Editing a nanobody against UvsY

The starting design was a nanobody modelled against a largely helical surface of UvsY, a recombination mediator protein of phage T4. All structures and outcomes here came from computer prediction, and none was measured in a laboratory.

Target sequence: MNLETIQEMWSKDSIIDPDELHTASLDVPRLHSKYFQLYNDLKLLRARAKKVQQSVYHERHLYYSGKAEPEIYEKDPFPYKVREKDALQRYLDADEKLTTALLKVEYYDVMLDYLTDIIKVVQNRTFQIKNAIDWQKFIRGYDS

Starting nanobody: EVQLVESGGGLVQAGGSLRLSCVASGIDYVPLALAWYRQPPGNERDWVATIMPFSKYYADSVKGRFTVSRDNAKNTLYLQMNSLEPEDTATYYCWDEELDIWGQGTLVTVSS

Backbone model:
């Protein structure tokens, strides 16, 4: 599941047919369930990705501190033992493996934020449909 | 080492059915997000279906004809393909979203 797929789903679901307002109103619980289930699925995926990121953080922290297993330094030499907090953080911020893990968590956060906005719009759909019905009533009363 | 192996592809007449399988090996947890993709001859890889703990999603072109399912005890992902059309001809791949790993693919050919 990626952001493009969610955007494609919403581009179709966001359309309200003015000739089918009854159908659109009755469909609101289904739309809410659809996006809420996806939200919950992505929260589980984010939770697991966060655990991986925390594990990578620990691994890289040991590596830059000089505390990793000797076989790790044999394959990827690092001749320093970074002990100062600010310097260690700069090495961690530049680490590619940790950055990749962080970006995966952040990508889930982007998708969850988008779904939060979609769910909010779906929750408000009743007012949008009522306004469209009120406009149709107005036109019918003043249609010359 | 985690590996995905697809099977069940073959030649089938239009209107027929096939069931594809994808077995995950070398895994010690239950995958949360699994998907089917397909690559028609000479074309890009297209998304087909995704299964997650609470939901299933399908591409519009296969909706109503294909069903994705899983057996967590066997670490197996399934794609039941019904009412097959020549346009469904492709190599079908499974994908583990969490690990970003792909199977080698299984060829499906639908003849008219």
């Amino acid at each position: 599941m990626n952001l493009e797929t969610i955007q494609e789903m919403w581009s179709k679901d966001s359309i309200i047919d003015p000739d089918e307002l009854h159908t659109a109103s009755l469909d609101v619980p289904r739309l809410h369930s659809k996006y809420f289930q996806l939200y919950n699925d992505l929260k589980l995926l984010r939770a697991r990705a966060k655990k991986v990121q925390q594990s990578v953080y620990h691994e890289r922290h040991l590596y830059y501190s000089g505390k990793a297993e000797p076989e790790i330094y044999e394959k990827d030499p690092f001749p320093y033992k970074v002990r100062e907090k600010d310097a260690l953080q700069r090495y961690l911020d530049a680490d590619e493996k940790l950055t990749t893990a962080l970006l995966k968590v952040e990508y889930y956060d982007v998708m969850l934020d988008y779904l939060t906005d979609i769910i909010k719009v779906v929750q408000n759909r009743t007012f949008q449909i009522k306004n469209a019905i009120d406009w149709q009533k107005f036109i019918r009363g003043y249609d010359s | 080492e985690v590996q995905l192996v697809e099977s069940g592809g073959g030649l089938v007449q239009a209107g027929g059915s096939l069931r594809l399988s994808c077995v995950a090996s070398g895994i010690d947890y239950v995958p949360l997000a699994l998907a089917w993709y397909r690559q028609p001859p000479g074309n890009e890889r297209d998304w087909v279906a995704t299964i997650m703990p609470f939901s299933k999603y399908y591409a519009d072109s296969v909706k109503g004809r294909f069903t994705v399912s899983r057996d967590n005890a066997k670490n197996t992902l399934y794609l039941q393909m019904n009412s097959l059309e020549p346009e469904d001809t492709a190599t079908y791949y499974c994908w583990d979203e969490e690990l970003d790993i792909w199977g080698q693919g299984t060829l499906v050919t639908v003849s008219s």

Residues are numbered sequentially along each chain, without an antibody numbering scheme. In the binder's CDR1 loop, Tyr29, Val30, Leu32 and Ala33 lay against the target's Leu44, Leu45 and Arg48. CDR2 surrounded the target's Asp41, with Phe54 and Ser55 hydrogen bonding to it. In CDR3, Glu97 reached the target's Met1 and Glu98 formed a salt bridge with its Arg48, while framework Asp60 paired with target Lys12. Each trial edited the template, meaning the best design so far, which changed only when a variant beat it.

After Val30Ile + Tyr57Asp, the first trial, predicted affinity was about the same. Ile30 kept the hydrogen bond to the target's Arg48, which came from the backbone and so needed no particular side chain. Asp57 gave up the tyrosine's packing on target Met1, Met9 and Leu38, at little apparent cost.

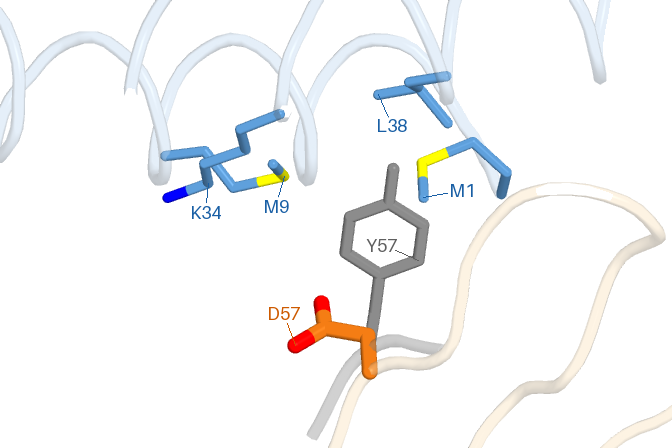
Tyr57Asp near target Met1, Met9 and Leu38, with the old side chain gray, the new one orange and target residues blue. Only one of the repeated predictions is pictured each time, with dashes for its possible hydrogen bonds; the description keeps to bonds found in a majority of the models.

According to the prediction, Val30Ile + Phe54Ser made the binder no better or worse at holding the target. The phenylalanine ring had covered the target's Gln37, Asn40, Asp41 and Leu44. Ser54 lost that packing but added a hydrogen bond to Asp41, and binder Met52 settled against nearby leucines, perhaps compensating.

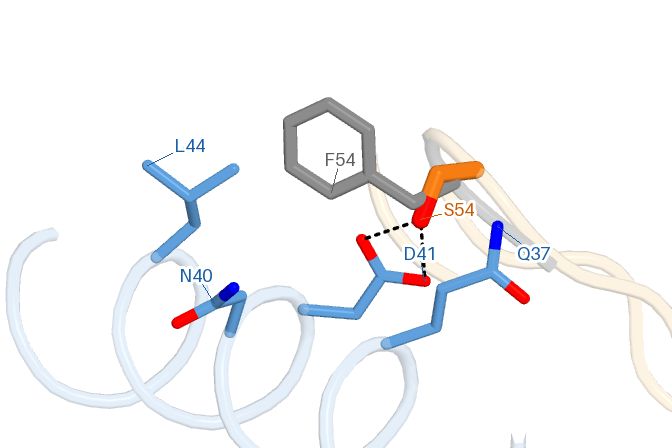
Phe54Ser beside target Gln37, Asn40, Asp41 and Leu44.

The computed outcome of Leu32Phe + Ala33Tyr + Ser55Ala was a large loss of binding. Phe32 touched the same residues as the leucine, and Tyr33 reached the target's Met1, but Ala55 no longer hydrogen bonded to target Asp41. Either those missing bonds or crowding by the new rings could have been responsible.

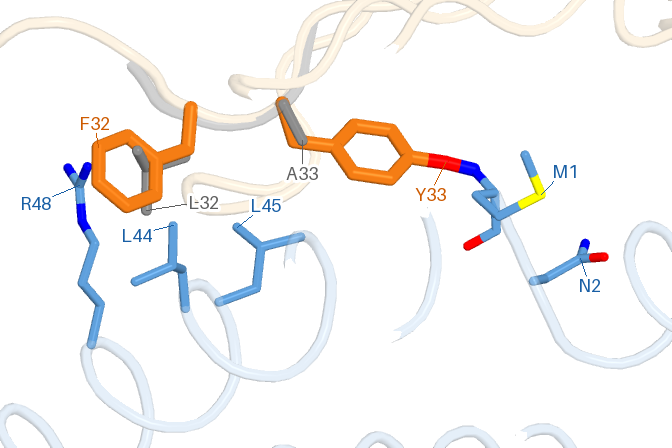
Leu32Phe and Ala33Tyr near target Met1, Leu44, Leu45 and Arg48.

The Pro31Trp + Glu98Phe variant performed worse than the template in the prediction. Trp31 found no lasting contact. Phe98 packed on the target's Arg48, Ala49, Val52 and Lys104, but could not form the glutamate's salt bridge, and the binder's Asp60 also parted from target Lys12. The added bulk may have shifted the whole fit.

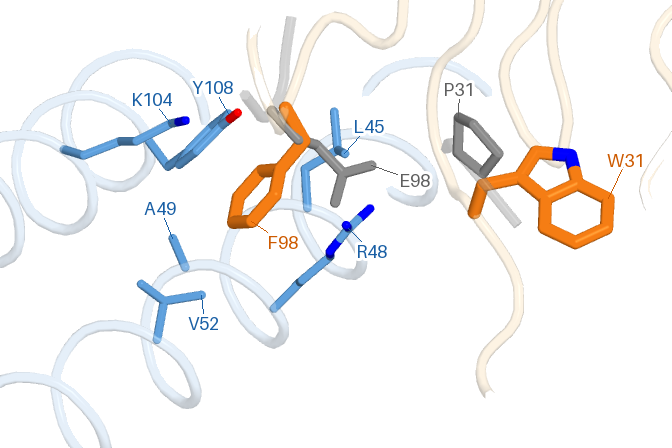
Glu98Phe and Pro31Trp with target Arg48, Ala49, Val52 and Lys104.

The Tyr29Trp + Phe54Tyr variant showed essentially unchanged predicted binding. Both edits exchanged one aromatic ring for another. Trp29 still rested on the target's Arg48, and Tyr54 reproduced the phenylalanine's contacts without finding a partner for its hydroxyl.

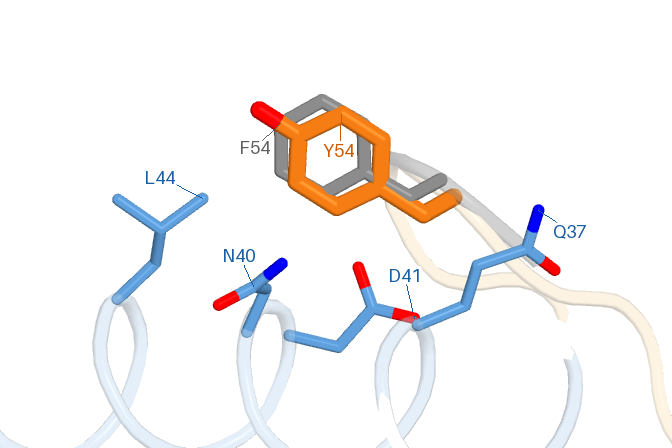
Phe54Tyr beside target Gln37, Asn40, Asp41 and Leu44.

The Glu97Gln + Leu99Pro variant was expected to bind about as strongly as the template. Gln97 kept the hydrogen bond to the target's Met1 backbone and added one to Tyr108, while position 99 stayed peripheral. Binder Glu98, however, lost its salt bridge and its backbone bond to target Lys104, so gains and losses may have cancelled.

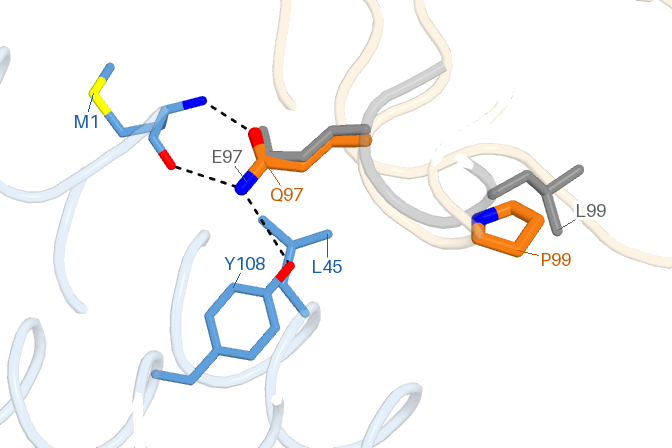
Glu97Gln and Leu99Pro with target Met1, Leu45 and Tyr108.

After Met52Gln + Glu98Tyr, predicted affinity was far lower. The binder could not be placed reliably, so its new contacts were unknown. The edits had removed a nonpolar side chain from beside the target's Met1 and an acid from beside its Arg48, and either might have mattered.

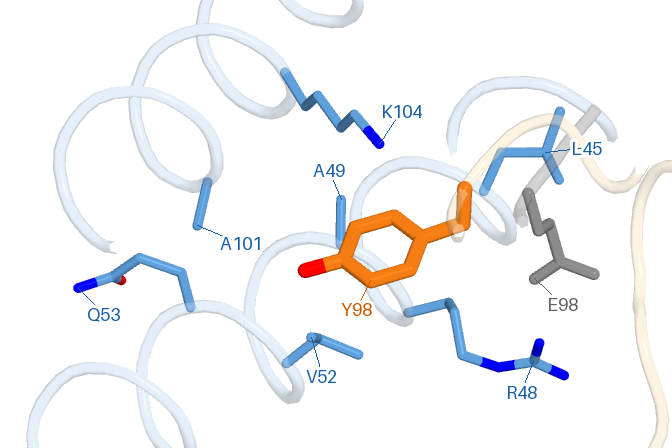
Glu98Tyr near target Leu45, Arg48 and Lys104.

According to the prediction, Glu97Leu + Glu98Arg made the binder much worse at holding the target. Here too its position was uncertain. Leucine has no side-chain group for hydrogen bonding, and arginine would bring positive charge toward the target's Arg48 and Lys104, making repulsion a plausible cause.

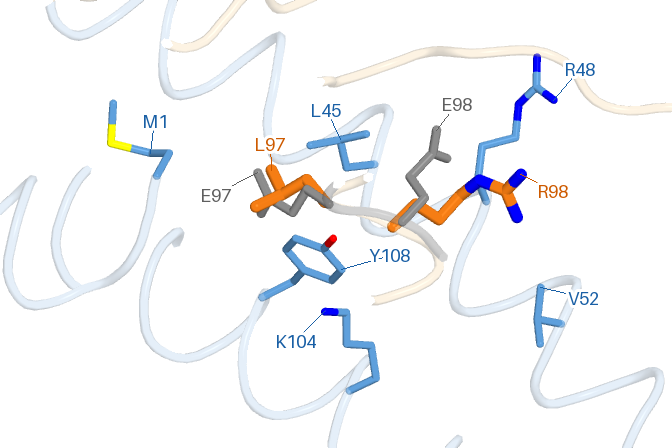
Glu98Arg and Glu97Leu near target Met1, Arg48 and Lys104.

The computed outcome of Thr50Tyr + Phe54Asn was a gain in binding. In CDR2, Tyr50 reached the target's Met1, which the threonine had not steadily touched. Asn54 added a hydrogen bond to target Asp41 while still packing on it, as suits an amide facing a carboxylate. Their separate contributions were unclear, and both edits entered the template.

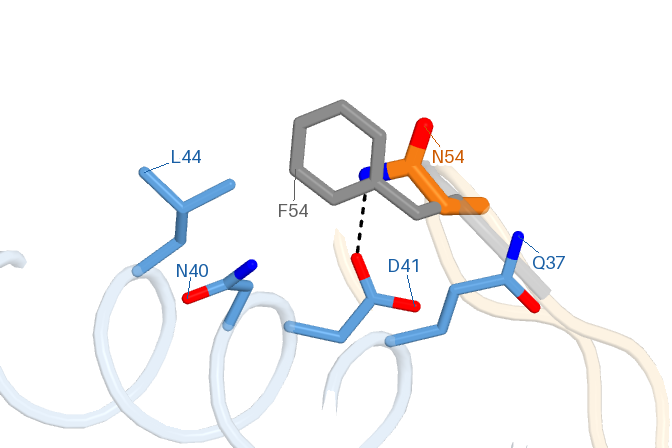
Phe54Asn beside target Gln37, Asp41 and Leu44.

The Met52Arg + Asn54His variant performed far worse than the new template in the prediction. His54 preserved the hydrogen bonds to the target's Asp41. Arg52 touched that aspartate without forming a salt bridge and lost the methionine's packing on target Met1 and Leu38. Its charge probably suited those greasy surroundings poorly.

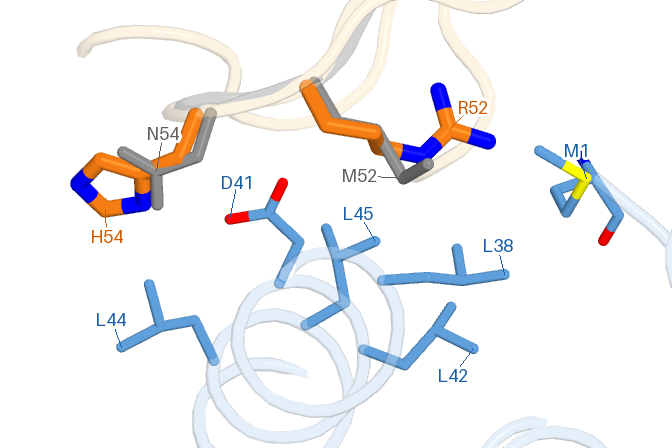
Met52Arg and Asn54His near target Met1, Leu38 and Asp41.

The Met52Leu + Glu97Gln variant showed better predicted binding, and became the template. Leu52 stayed nonpolar but packed only on the target's Asp41. Gln97 kept the bond to target Met1 and packed against it, while the bonds to Lys104 and Tyr108 disappeared. These contacts did not readily explain the gain.

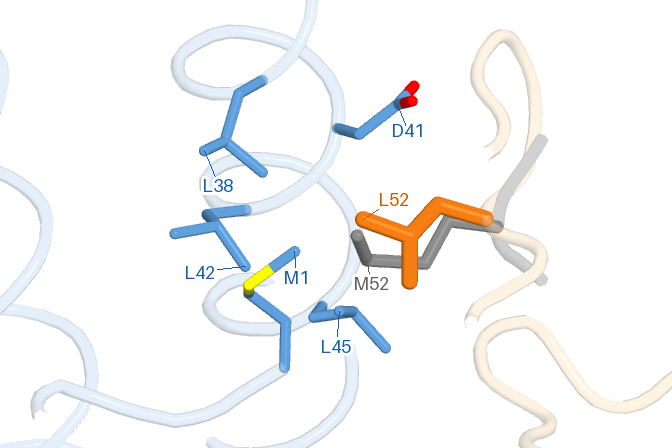
Met52Leu near target Met1, Leu38 and Asp41.

The Tyr50Gln + Leu52Asp variant was expected to bind far less strongly. Gln50 only grazed the target's Met1 and lost the tyrosine's hold on Thr5. Asp52 put a negative charge next to target Asp41, a likely source of repulsion, and the framework salt bridge to target Lys12 broke as well.

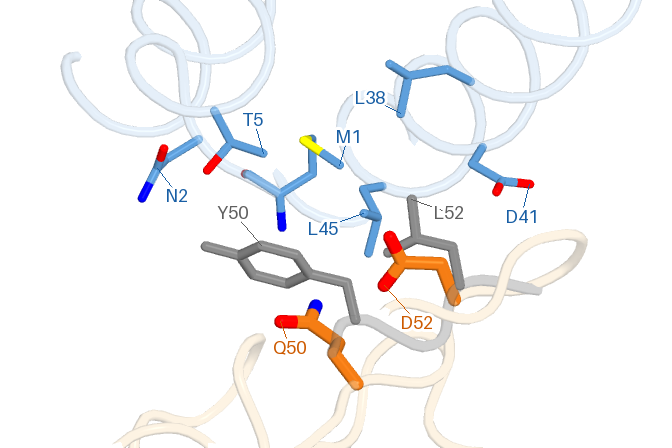
Leu52Asp and Tyr50Gln near target Met1, Thr5 and Asp41.

After Ala33Pro + Asn54Asp, predicted affinity was much lower. Asp54 replaced a hydrogen bond donor with a charge like that of the target's Asp41. Pro33 still touched target Leu45, but several neighboring CDR1 contacts vanished. Repulsion, a distorted loop or both could have caused the drop.

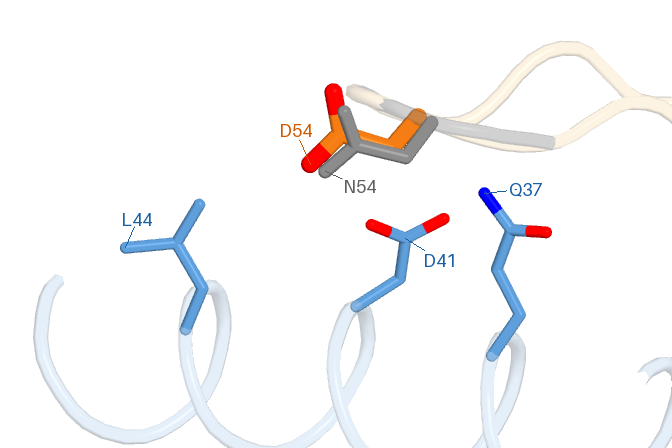
Asn54Asp beside target Gln37, Asp41 and Leu44.

According to the prediction, Val30Thr + Asn54Ser left the binder's hold on the target about the same. Thr30 retained the backbone bond to the target's Arg48. Ser54 hydrogen bonded to target Asp41 and Gln37, suggesting that another small, neutral donor could stand in for asparagine.

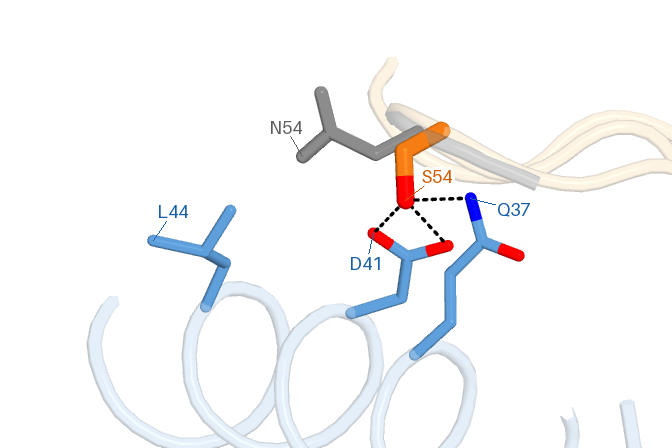
Asn54Ser beside target Gln37 and Asp41.

The computed outcome of Tyr29His + Tyr57Ile was no real change in binding. His29 lay on the target's Arg48 as the tyrosine had, and Ile57 covered the same hydrophobic patch of target Met1, Met9 and Leu38. Neither position seemed to need tyrosine specifically.

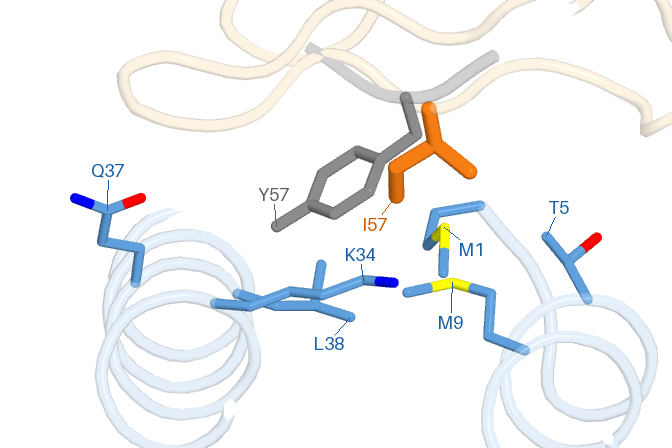
Tyr57Ile near target Met1, Met9 and Leu38.

The Tyr29Gly + Ser55Asn variant performed on par with the template in the prediction. Gly29 lost contact with the target's Arg48, hinting that this packing contributed little. Asn55 preserved the serine's hydrogen bonds to target Asp41 and also leaned on Gln37.

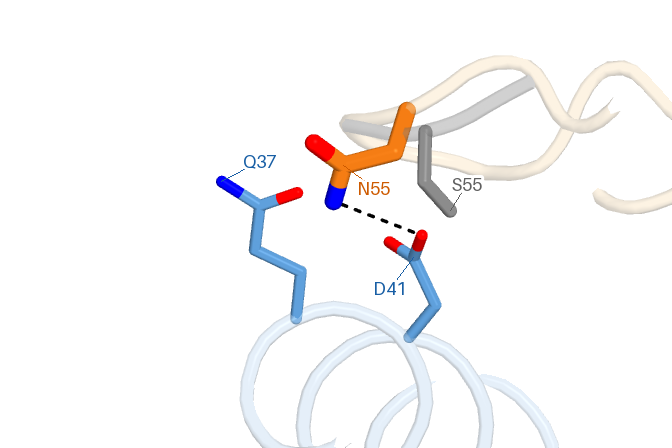
Ser55Asn beside target Gln37 and Asp41.

The Tyr29Glu + Leu34Gly + Tyr50Thr variant showed better predicted binding, and all its edits were carried forward. Neither Glu29 nor Gly34 steadily touched the target. Thr50, the original residue, packed on target Met1 but left Thr5. CDR1 shed contacts, while binder Pro53 gained target Leu45 and binder Tyr57 gained target Lys34. The binder may have reseated itself, but no single edit could be credited.

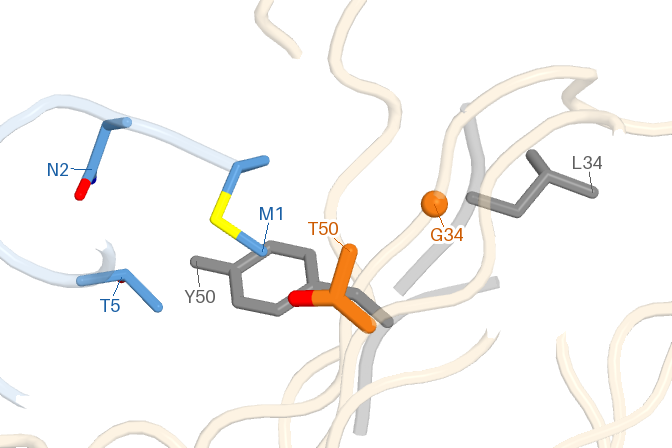
Tyr50Thr and Leu34Gly with target Met1, Asn2 and Thr5.

The Ala33Val + Glu98Gln variant was expected to bind about as strongly as the template, which was kept. Val33 still packed on the target's Leu45. Gln98 lost the salt bridge and packing with target Arg48 but retained the backbone bond to Lys104, so the charge pair appeared dispensable in this setting.

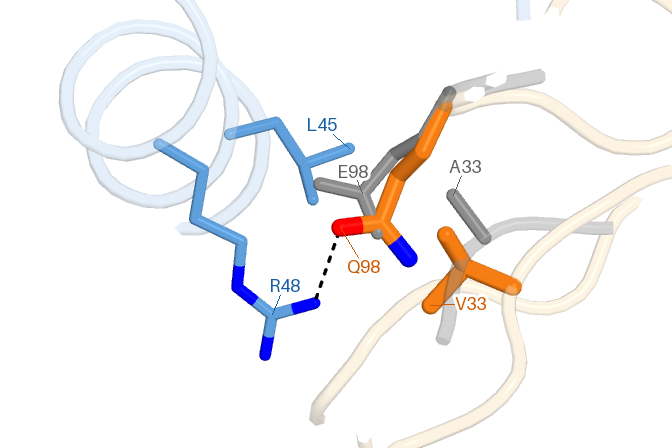
Glu98Gln and Ala33Val near target Leu45 and Arg48.

The best design overall was therefore the template carrying Tyr29Glu + Leu34Gly + Met52Leu + Phe54Asn + Glu97Gln. It was predicted to bind far better than the start, with a confidently modelled interface.

Final nanobody: EVQLVESGGGLVQAGGSLRLSCVASGIDEVPLAGAWYRQPPGNERDWVATILPNSKYYADSVKGRFTVSRDNAKNTLYLQMNSLEPEDTATYYCWDQELDIWGQGTLVTVSS

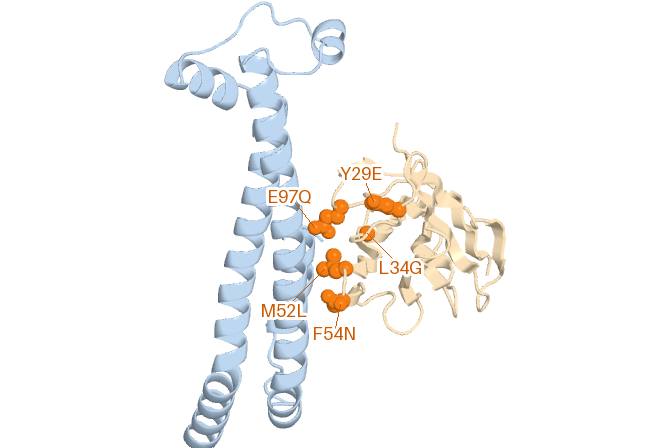
The whole final complex, with the target pale blue, the binder pale orange and side chains that differ from the start as orange spheres.

Because edits came in groups, the preferences at single positions remain inferences. The predictions favored a CDR2 built around the target's Asp41, with small, neutral hydrogen bond donors, asparagine or serine, at binder positions 54 and 55. Beside them they favored nonpolar leucine or methionine at 52, with Pro53 resting on the target's Leu44 and Leu45. In CDR3, the best design used Gln97 to hold target Met1 and Tyr108, and Glu98 to meet Arg48 and Lys104, although glutamine also served at 98. Binder Trp47, Tyr57 and Asp60 extended the interface to target Met9, Leu38 and Lys12, while binder positions 29, 30 and 57 tolerated varied side chains.

The predictions argued against acids at binder positions 52 and 54, close to the target's Asp41, and against glutamine or arginine at 52. They also disfavored variants with an aromatic or positive residue at 98, or with tyrosine or proline at 33, where a small alanine or valine fitted against the target's Leu45.